The surface that this nanobody came to cover lay on an ADP-ribosyltransferase exoenzyme from Pseudomonadota, where helices, strands and loops brought together charged, polar and hydrophobic side chains.

Target sequence: MNHHQAFKAHLDTLPHGVDILRVCKSYKTAEDDYAFELNGRLKAGLPLERFFSDLPHLKKLIGATPTDTITLFRMTSEAEFSVPLLQALEGTFTYQAFMSTTSDINELGKFIPLSGAPLILEIECPPGMAFAPIDFISGIKEGEYLLGCGTKFRMTSDPQALSVEQAKEYASGRSDLRLIKLKVVENPPYIEPDSLLQISV

Starting binder sequence: EVQLVESGGGVVQPGGSLRLSCAASGFTFSDFAMSWVRQAPGKGPEWVSRISGSGGTTYYADSVKGRFTISRDNSKNTLYLQMNSLRPEDTALYYCARWSPIFDLFSSSSQGTLVTVSS

Predicted complex (target, then binder):
């Protein structure tokens, strides 16, 4: 059993596991703009509204940690990530929204940002840092790991231009793409470290 | 394997109409929001329209509101874009895309279908 399926089995054993799985599906499929609106409200500090009763279940979804450091990837844009980049000049920053990532860098080559200068985040997630392996939803296998809202990161490199070889592999030859290395350094305050399911990745 | 195959593009005069189709396979189509994206020659991609998994909610870029209609038939795993009152600035390669939260973006693995609006 792969660890995404093992995590699903774990969620099935929890109190309110049905609600946790429901909100996981709503987030992953963007039902009625779920992930767009939720993350927008979190980033802007706006009232949660329809998400008020769901947010505790989404927080409980973030219930695993790796036994060894795993590298995770995300494609975004410099415009979307501009505030975290400024905060990172002070050492660390907290990302207020949930952050979807993939363990498979080859998934990045399937996506091209629609606006802004594209930016790859390469994220080291060490043991003790919380995530959710959620590749069990709707038959899609993208190597997806969800990081909780309020996760704290350190930028461990300045933005770097991709090599010609990397740009061909990850970015369809785009020369304007940059890469930043990050490390997860602190869980959100709602994470109980002793409650995390240990996952051998 | 996720597959998206567009069709229905062609050459049309200004003011004309076209209907694009996107056949989807390899995933639970009705679970996912879908979009049309276009890329004009020499420009970056532009989002055109989005529809919820059920089809109950639709969204449009300001540049196409009132002229384009997105729809889906979940029993046929097919997404549609009805384009009316076409203008030369609508000339682009059009492709459909599935939502993916991993990238905060839309994903397309297809070649698209070319729409040319020219007198």
């Amino acid at each position: 059993m792969n660890h995404h399926q093992a995590f699903k089995a774990h969620l099935d054993t929890l109190p309110h596991g049905v609600d946790i799985l429901r909100v996981c599906k709503s987030y992953k499929t963007a039902e009625d703009d779920y992930a767009f609106e939720l993350n927008g409200r979190l980033k802007a500090g706006l009232p949660l509204e329809r998400f008020f009763s769901d947010l505790p279940h989404l927080k409980k979804l973030i219930g695993a940690t790796p036994t060894d450091t795993i590298t995770l990837f995300r494609m975004t844009s410099e415009a979307e990530f501009s505030v975290p980049l400024l905060q990172a000049l002070e050492g660390t920053f907290t990302y207020q929204a949930f952050m979807s990532t993939t363990s498979d860098i080859n998934e990045l080559g399937k996506f091209i940002p629609l606006s802004g200068a594209p930016l790859i985040l390469e994220i080291e997630c060490p043991p003790g840092m919380a995530f959710a392996p959620i590749d069990f939803i709707s038959g899609i296998k993208e190597g997806e790991y969800l990081l909780g809202c309020g996760t704290k990161f350190r930028m461990t490199s300045d933005p770097q231009a991709l090599s010609v070889e990397q740009a061909k592999e990850y970015a369809s030859g785009r020369s304007d793409l940059r890469l930043i290395k990050l490390k997860v350094v602190e869980n959100p305050p709602y994470i109980e470290p002793d409650s995390l399911l240990q996952i051998s990745v | 394997e996720v597959q998206l195959v567009e069709s229905g593009g062609g050459v049309v005069q200004p003011g004309g109409s076209l209907r694009l189709s996107c056949a989807a396979s390899g995933f639970t189509f009705s679970d996912f929001a879908m979009s049309w994206v276009r890329q004009a020659p020499g420009k970056g991609p532009e989002w055109v329209s989005r529809i919820s998994g059920s089809g109950g909610t639709t969204y449009y870029a300001d540049s196409v509101k009132g002229r384009f209609t997105i729809s889906r038939d979940n029993s046929k795993n097919t997404l549609y874009l009805q384009m009316n009152s076409l203008r030369p600035e609508d000339t682009a390669l059009y492709y459909c895309a599935r939502w993916s939260p991993i990238f905060d973006l839309f994903s397309s693995s297809s070649q698209g279908t070319l729409v040319t609006v020219s007198s």

Every structure was predicted and every binding outcome inferred from those predictions, with nothing measured. Residues were numbered sequentially along each chain, without an antibody numbering scheme. Each candidate was made from the best design so far, called the baseline. The first baseline was the starting binder, which could not be placed on the target with confidence.

## Candidate 1: D31->T

Against the baseline, D31->T lowered predicted affinity for the target. The edit traded a negative charge for a neutral, branched side chain. Neither version had a reliable pose, so contacts could not explain the result, and the binder kept D31.

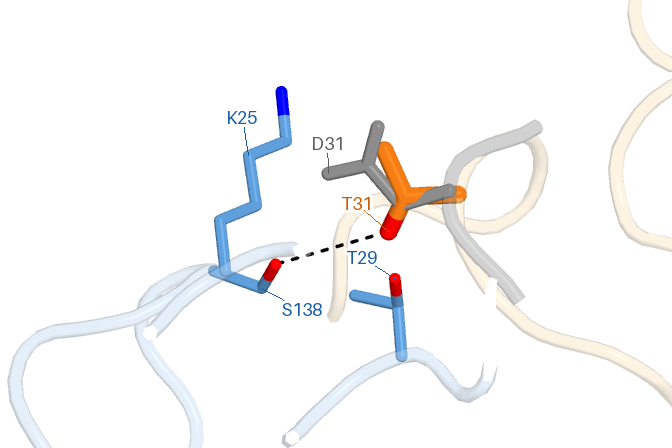
D31->T is shown with the old side chain in gray, the new one in orange and target K25, T29 and S138 in blue. Here and below, any dashes link polar atoms that lie close in one sampled model; the text follows the consensus of the predictions, so the two can differ.

## Candidate 2: R98->E

R98->E rendered the binder less potent in predicted binding. It reversed a charge at the base of CDR3, the third binding loop. An acid may have been unwelcome there, but the placement remained too uncertain to identify a partner.

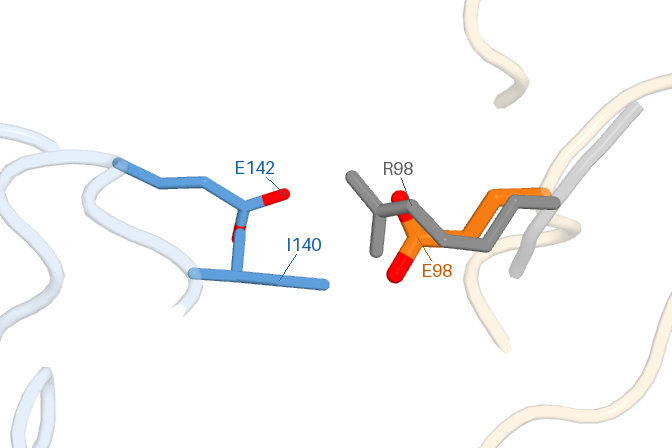
R98->E is shown with target I140 and E142.

## Candidate 3: R98->L

When R98->L went into the binder, predicted affinity held roughly level. Removing the charge thus seemed less costly than reversing it, although there was still no trustworthy pose to show why. The baseline retained R98.

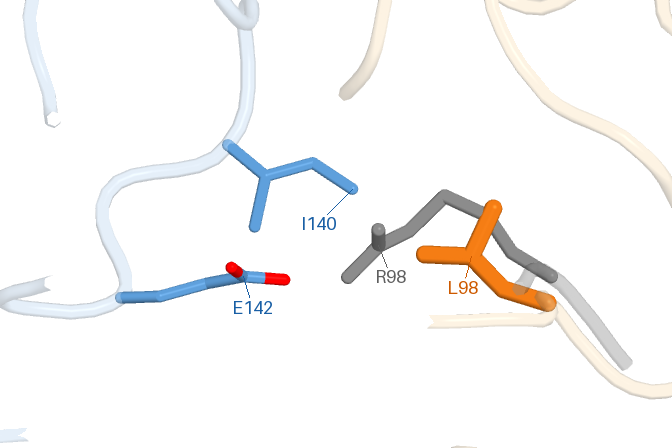
R98->L appears beside target I140 and E142.

## Candidate 4: P101->S + S107->A

Modelled binding after P101->S + S107->A was far better than that of the baseline. A defined pose emerged, with binder S101 hydrogen-bonding to target E144 and binder A107 resting against target K110.

Serine offers a hydroxyl to an acidic partner and allows more backbone freedom than proline, while alanine can lie along the hydrocarbon part of a lysine. Either could have helped, and both edits were carried forward.

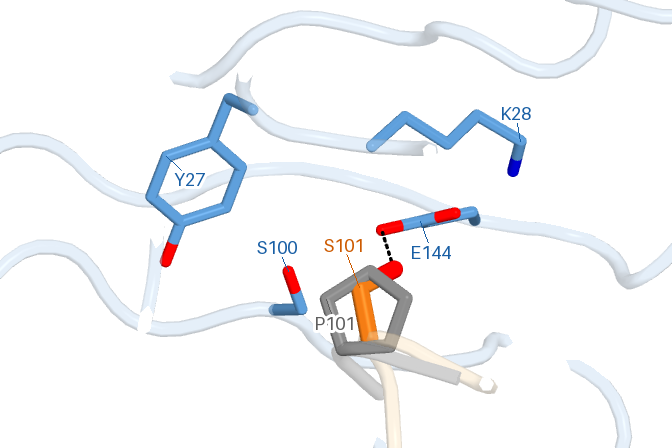
P101->S is shown with target Y27, K28, S100 and E144.

## Candidate 5: T28->K + G53->P

Relative to the new baseline, T28->K + G53->P reduced computed affinity. Binder T28 had nestled against target S138 and hydrogen-bonded to its backbone. The lysine lost those interactions and brought a positive charge near target K25.

Binder P53 pressed against target E31, which glycine had only grazed, and some contacts formed elsewhere, but binder F103 left target M75 and K110. Lost anchoring and charge repulsion were plausible causes, though neither edit was tested alone.

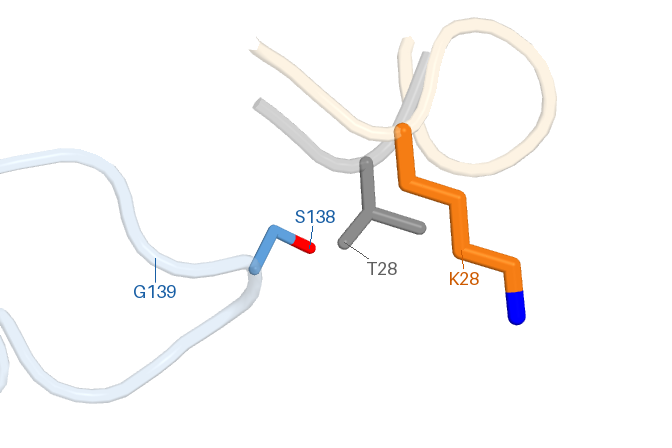
T28->K appears with target S138 and G139.

## Candidate 6: S101->D + S108->G

S101->D + S108->G made the binder far less potent in the prediction. Binder D101 formed hydrogen bonds with target R74 and S100, but it put a negative charge close to target E142 and E144, where serine had bonded to E144. Binder G108 lost the backbone hydrogen bond to target K110.

Repulsion, a looser backbone or both probably outweighed the new contacts, and the pair was dropped.

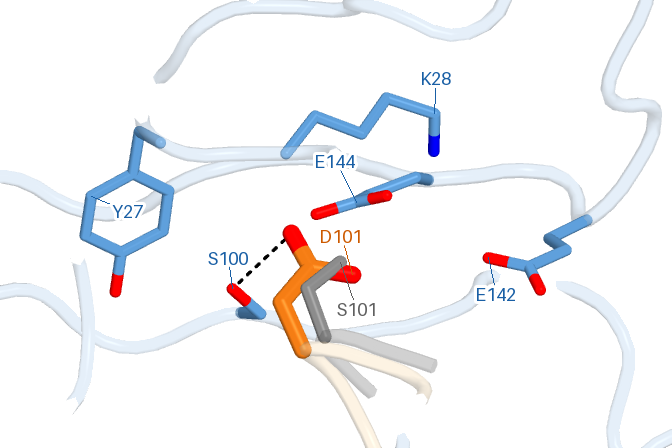
S101->D is shown among target Y27, K28, S100, E142 and E144.

## Candidate 7: A33->Q

With A33->Q in the binder, predicted affinity rose. Alanine had only brushed target T29, whereas glutamine hydrogen-bonded to target D33 and the backbone of target A30. Its longer, neutral amide apparently reached polar partners that a methyl group could not.

Binder I102, L105 and S109 also gained packing against target T101, L114 and K110, respectively. This candidate became the baseline.

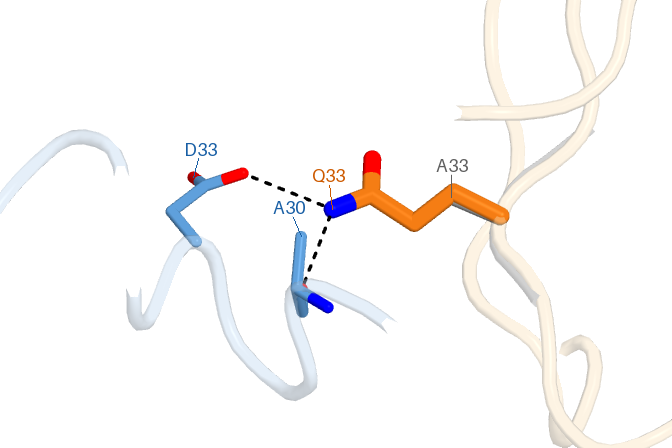
A33->Q appears beside target A30 and D33.

## Candidate 8: S108->V

Computed binding after S108->V was worse than that of the baseline. Valine preserved the backbone hydrogen bond to target K110 and added packing against target I112. However, binder framework residues V37, P45 and W47 lost their contacts with target I112, P113 and L114. The branched side chain may have nudged that loop away from the framework, and S108 stayed.

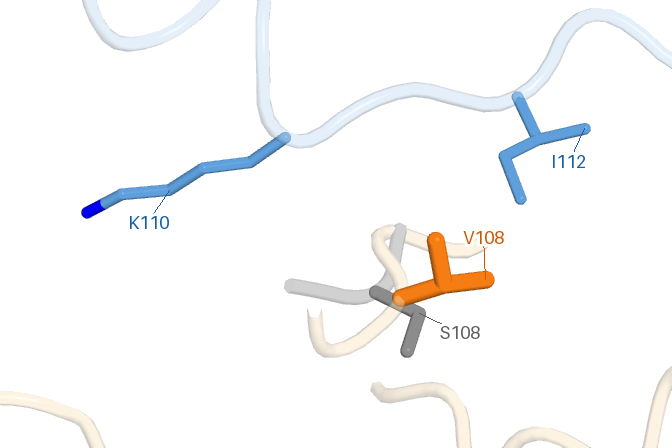
S108->V is shown with target K110 and I112.

## Candidate 9: Q33->I

Compared with the baseline, Q33->I lowered expected affinity. Isoleucine leaned on target A30, but its side chain could not replace glutamine's hydrogen bonds to target A30 and D33. Binder S109 also lost touch with target K110. With both alanine and isoleucine trailing glutamine, this position appeared to reward a polar tip.

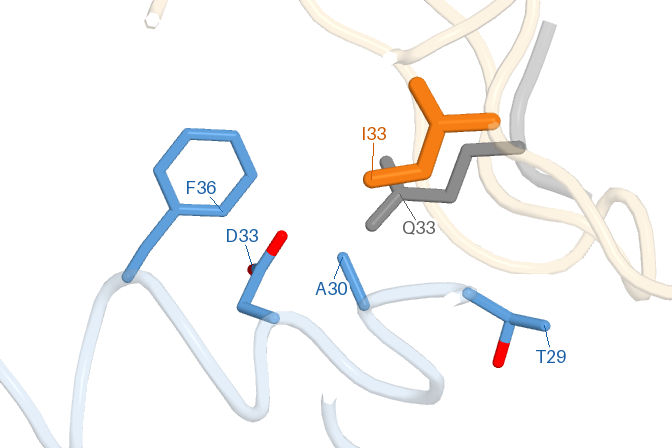
Q33->I appears with target T29, A30, D33 and F36.

## Candidate 10: S101->Y + F106->W

S101->Y + F106->W left the binder far less potent in modelled binding. Binder S101 had fitted against target K28 while bonding to target E144, and binder F106 had skimmed target K110 and I112. With both side chains enlarged, the binder could no longer be placed reliably. Crowding was a reasonable guess, but no contacts remained to confirm it or single out either edit.

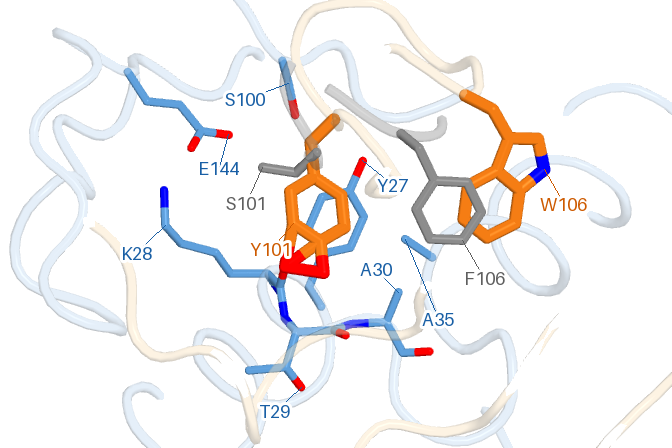
S101->Y + F106->W is shown with target Y27, K28, T29, A30, A35, S100 and E144.

## Candidate 11: L105->N

Once L105->N was introduced, predicted affinity rose. Leucine had packed against target F111 and L114, while asparagine made only glancing contact with L114. Binder I102 also lost its packing against target T101.

The contacts did not explain the gain, though asparagine may have suited the loop's shape or its exposure to water. The edit joined the baseline.

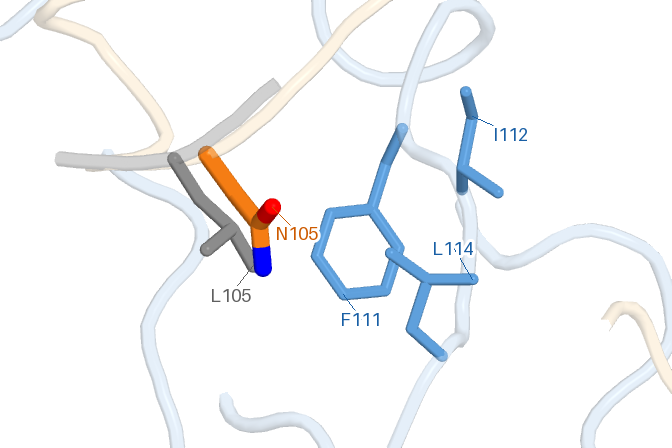
L105->N appears beside target F111, I112 and L114.

## Candidate 12: A107->P

Predicted binding after A107->P was far worse than that of the baseline. Proline still lay against target K110, as alanine had, and binder W99 gained contact with target T29. Yet binder V37, W47 and S109 parted from target I112, L114 and K110, respectively. Proline's ring restricts the backbone, so it may have reshaped the end of CDR3 and disturbed the neighboring contacts.

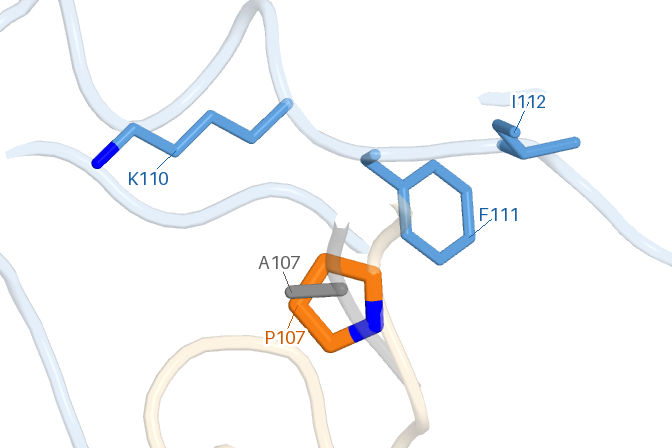
A107->P is shown with target K110, F111 and I112.

## Candidate 13: S101->P + N105->L

Set against the baseline, S101->P + N105->L sharply lowered computed affinity. Both edits restored starting residues. Proline met target Y27 and S100 and made a backbone hydrogen bond to target R74, but gave up the bond to target E144. Leucine regained packing against target L114, while binder P45, W47 and F103 lost contacts.

N105->L alone would simply have recreated candidate 7, a more modest step back, so proline probably added to the loss.

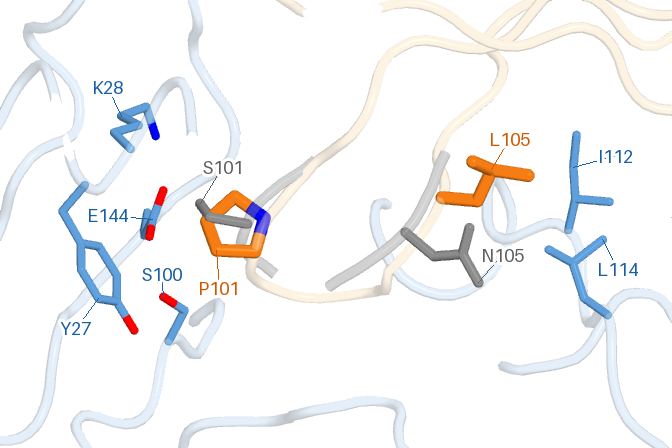
S101->P + N105->L appears with target Y27, K28, S100, I112, L114 and E144.

## Candidate 14: F106->N

F106->N rendered the binder less potent by prediction. Phenylalanine had only grazed target I112, and asparagine made similarly faint contact with target K110, F111, I112 and L114. These contacts offered little explanation. The aromatic ring might have supported the binder's own loop, and F106 was retained.

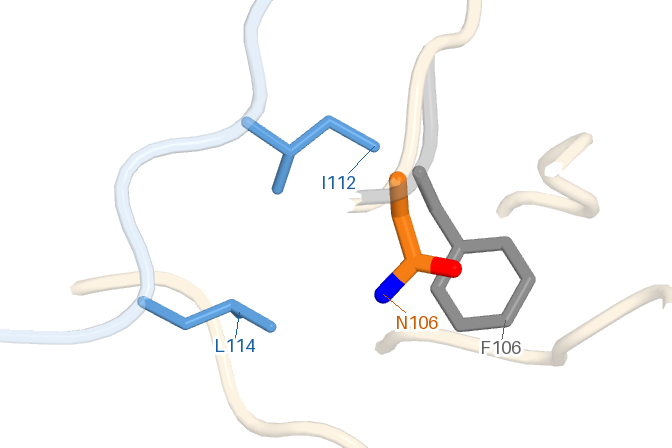
F106->N is shown beside target I112 and L114.

## Candidate 15: I102->T

When I102->T was put into the binder, modelled affinity fell. Threonine kept packing against target T102 and E144 and added hydrogen bonds to target E142 and E144, but lost isoleucine's backbone bond to target R74.

Despite further gains elsewhere, binder P45, W47 and F103 separated from target P113, L114 and M75. The new polar bonds may have shifted the binder at the expense of hydrophobic packing, and I102 stayed.

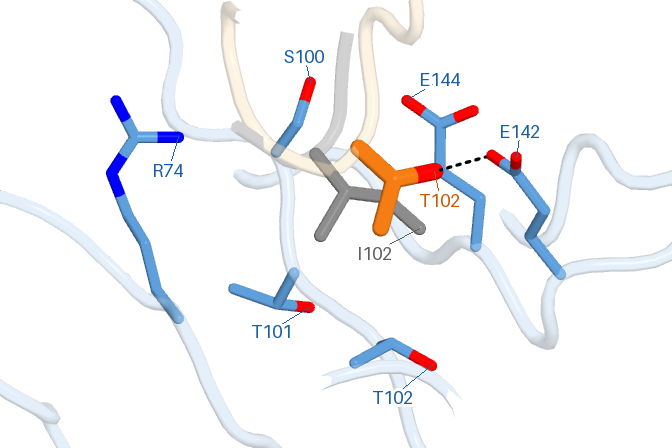
I102->T appears among target R74, S100, T101, T102, E142 and E144.

## The resulting design

Candidate 11 was the best overall, carrying A33->Q + P101->S + L105->N + S107->A. Its predicted binding was far better than that of the start, and its interface was modelled with moderate confidence.

Final binder sequence: EVQLVESGGGVVQPGGSLRLSCAASGFTFSDFQMSWVRQAPGKGPEWVSRISGSGGTTYYADSVKGRFTISRDNSKNTLYLQMNSLRPEDTALYYCARWSSIFDNFASSSQGTLVTVSS

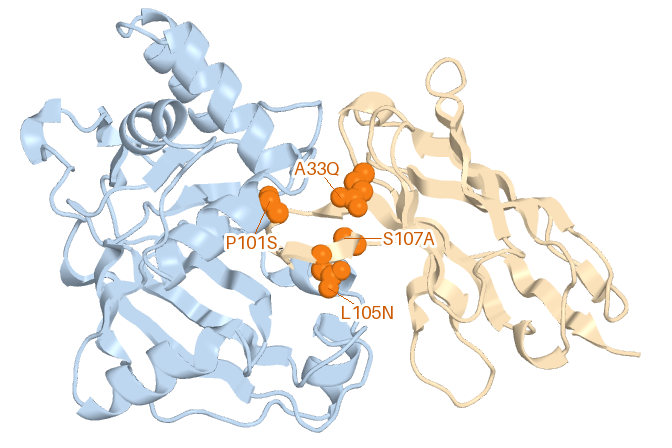
The whole final complex is shown with the target in pale blue, the binder in pale orange and side chains that differ from the start as orange spheres.

## What the predictions favored

CDR3 carried the center of the modelled interface. Binder S101 bonded to target E144, binder I102 and F103 supplied hydrophobic packing, and binder R98 and D104 formed salt bridges with target E142 and R74. Binder F27, T28 and F32 covered the target loop around S138 and I140, while binder D31 and R50 paired with target K25 and D33. The nonpolar framework residues V37, P45, W47 and Y95 received target I112 to L114.

The predictions favored a binder with a small, neutral hydrogen-bond donor at 101, hydrophobic side chains at 102 and 106, and small residues at 107 and 108 beside target K110. They also favored amides at 33 and 105, although the final model showed no firm contact for either.

They disfavored designs with an acid, a bulky ring or proline at 101, or lysine at 28, all tested alongside other edits, as well as proline at 107 and valine at 108. Above all, they favored keeping the framework and F103 seated on the target, since new contacts gained at that expense repeatedly came with weaker predicted binding.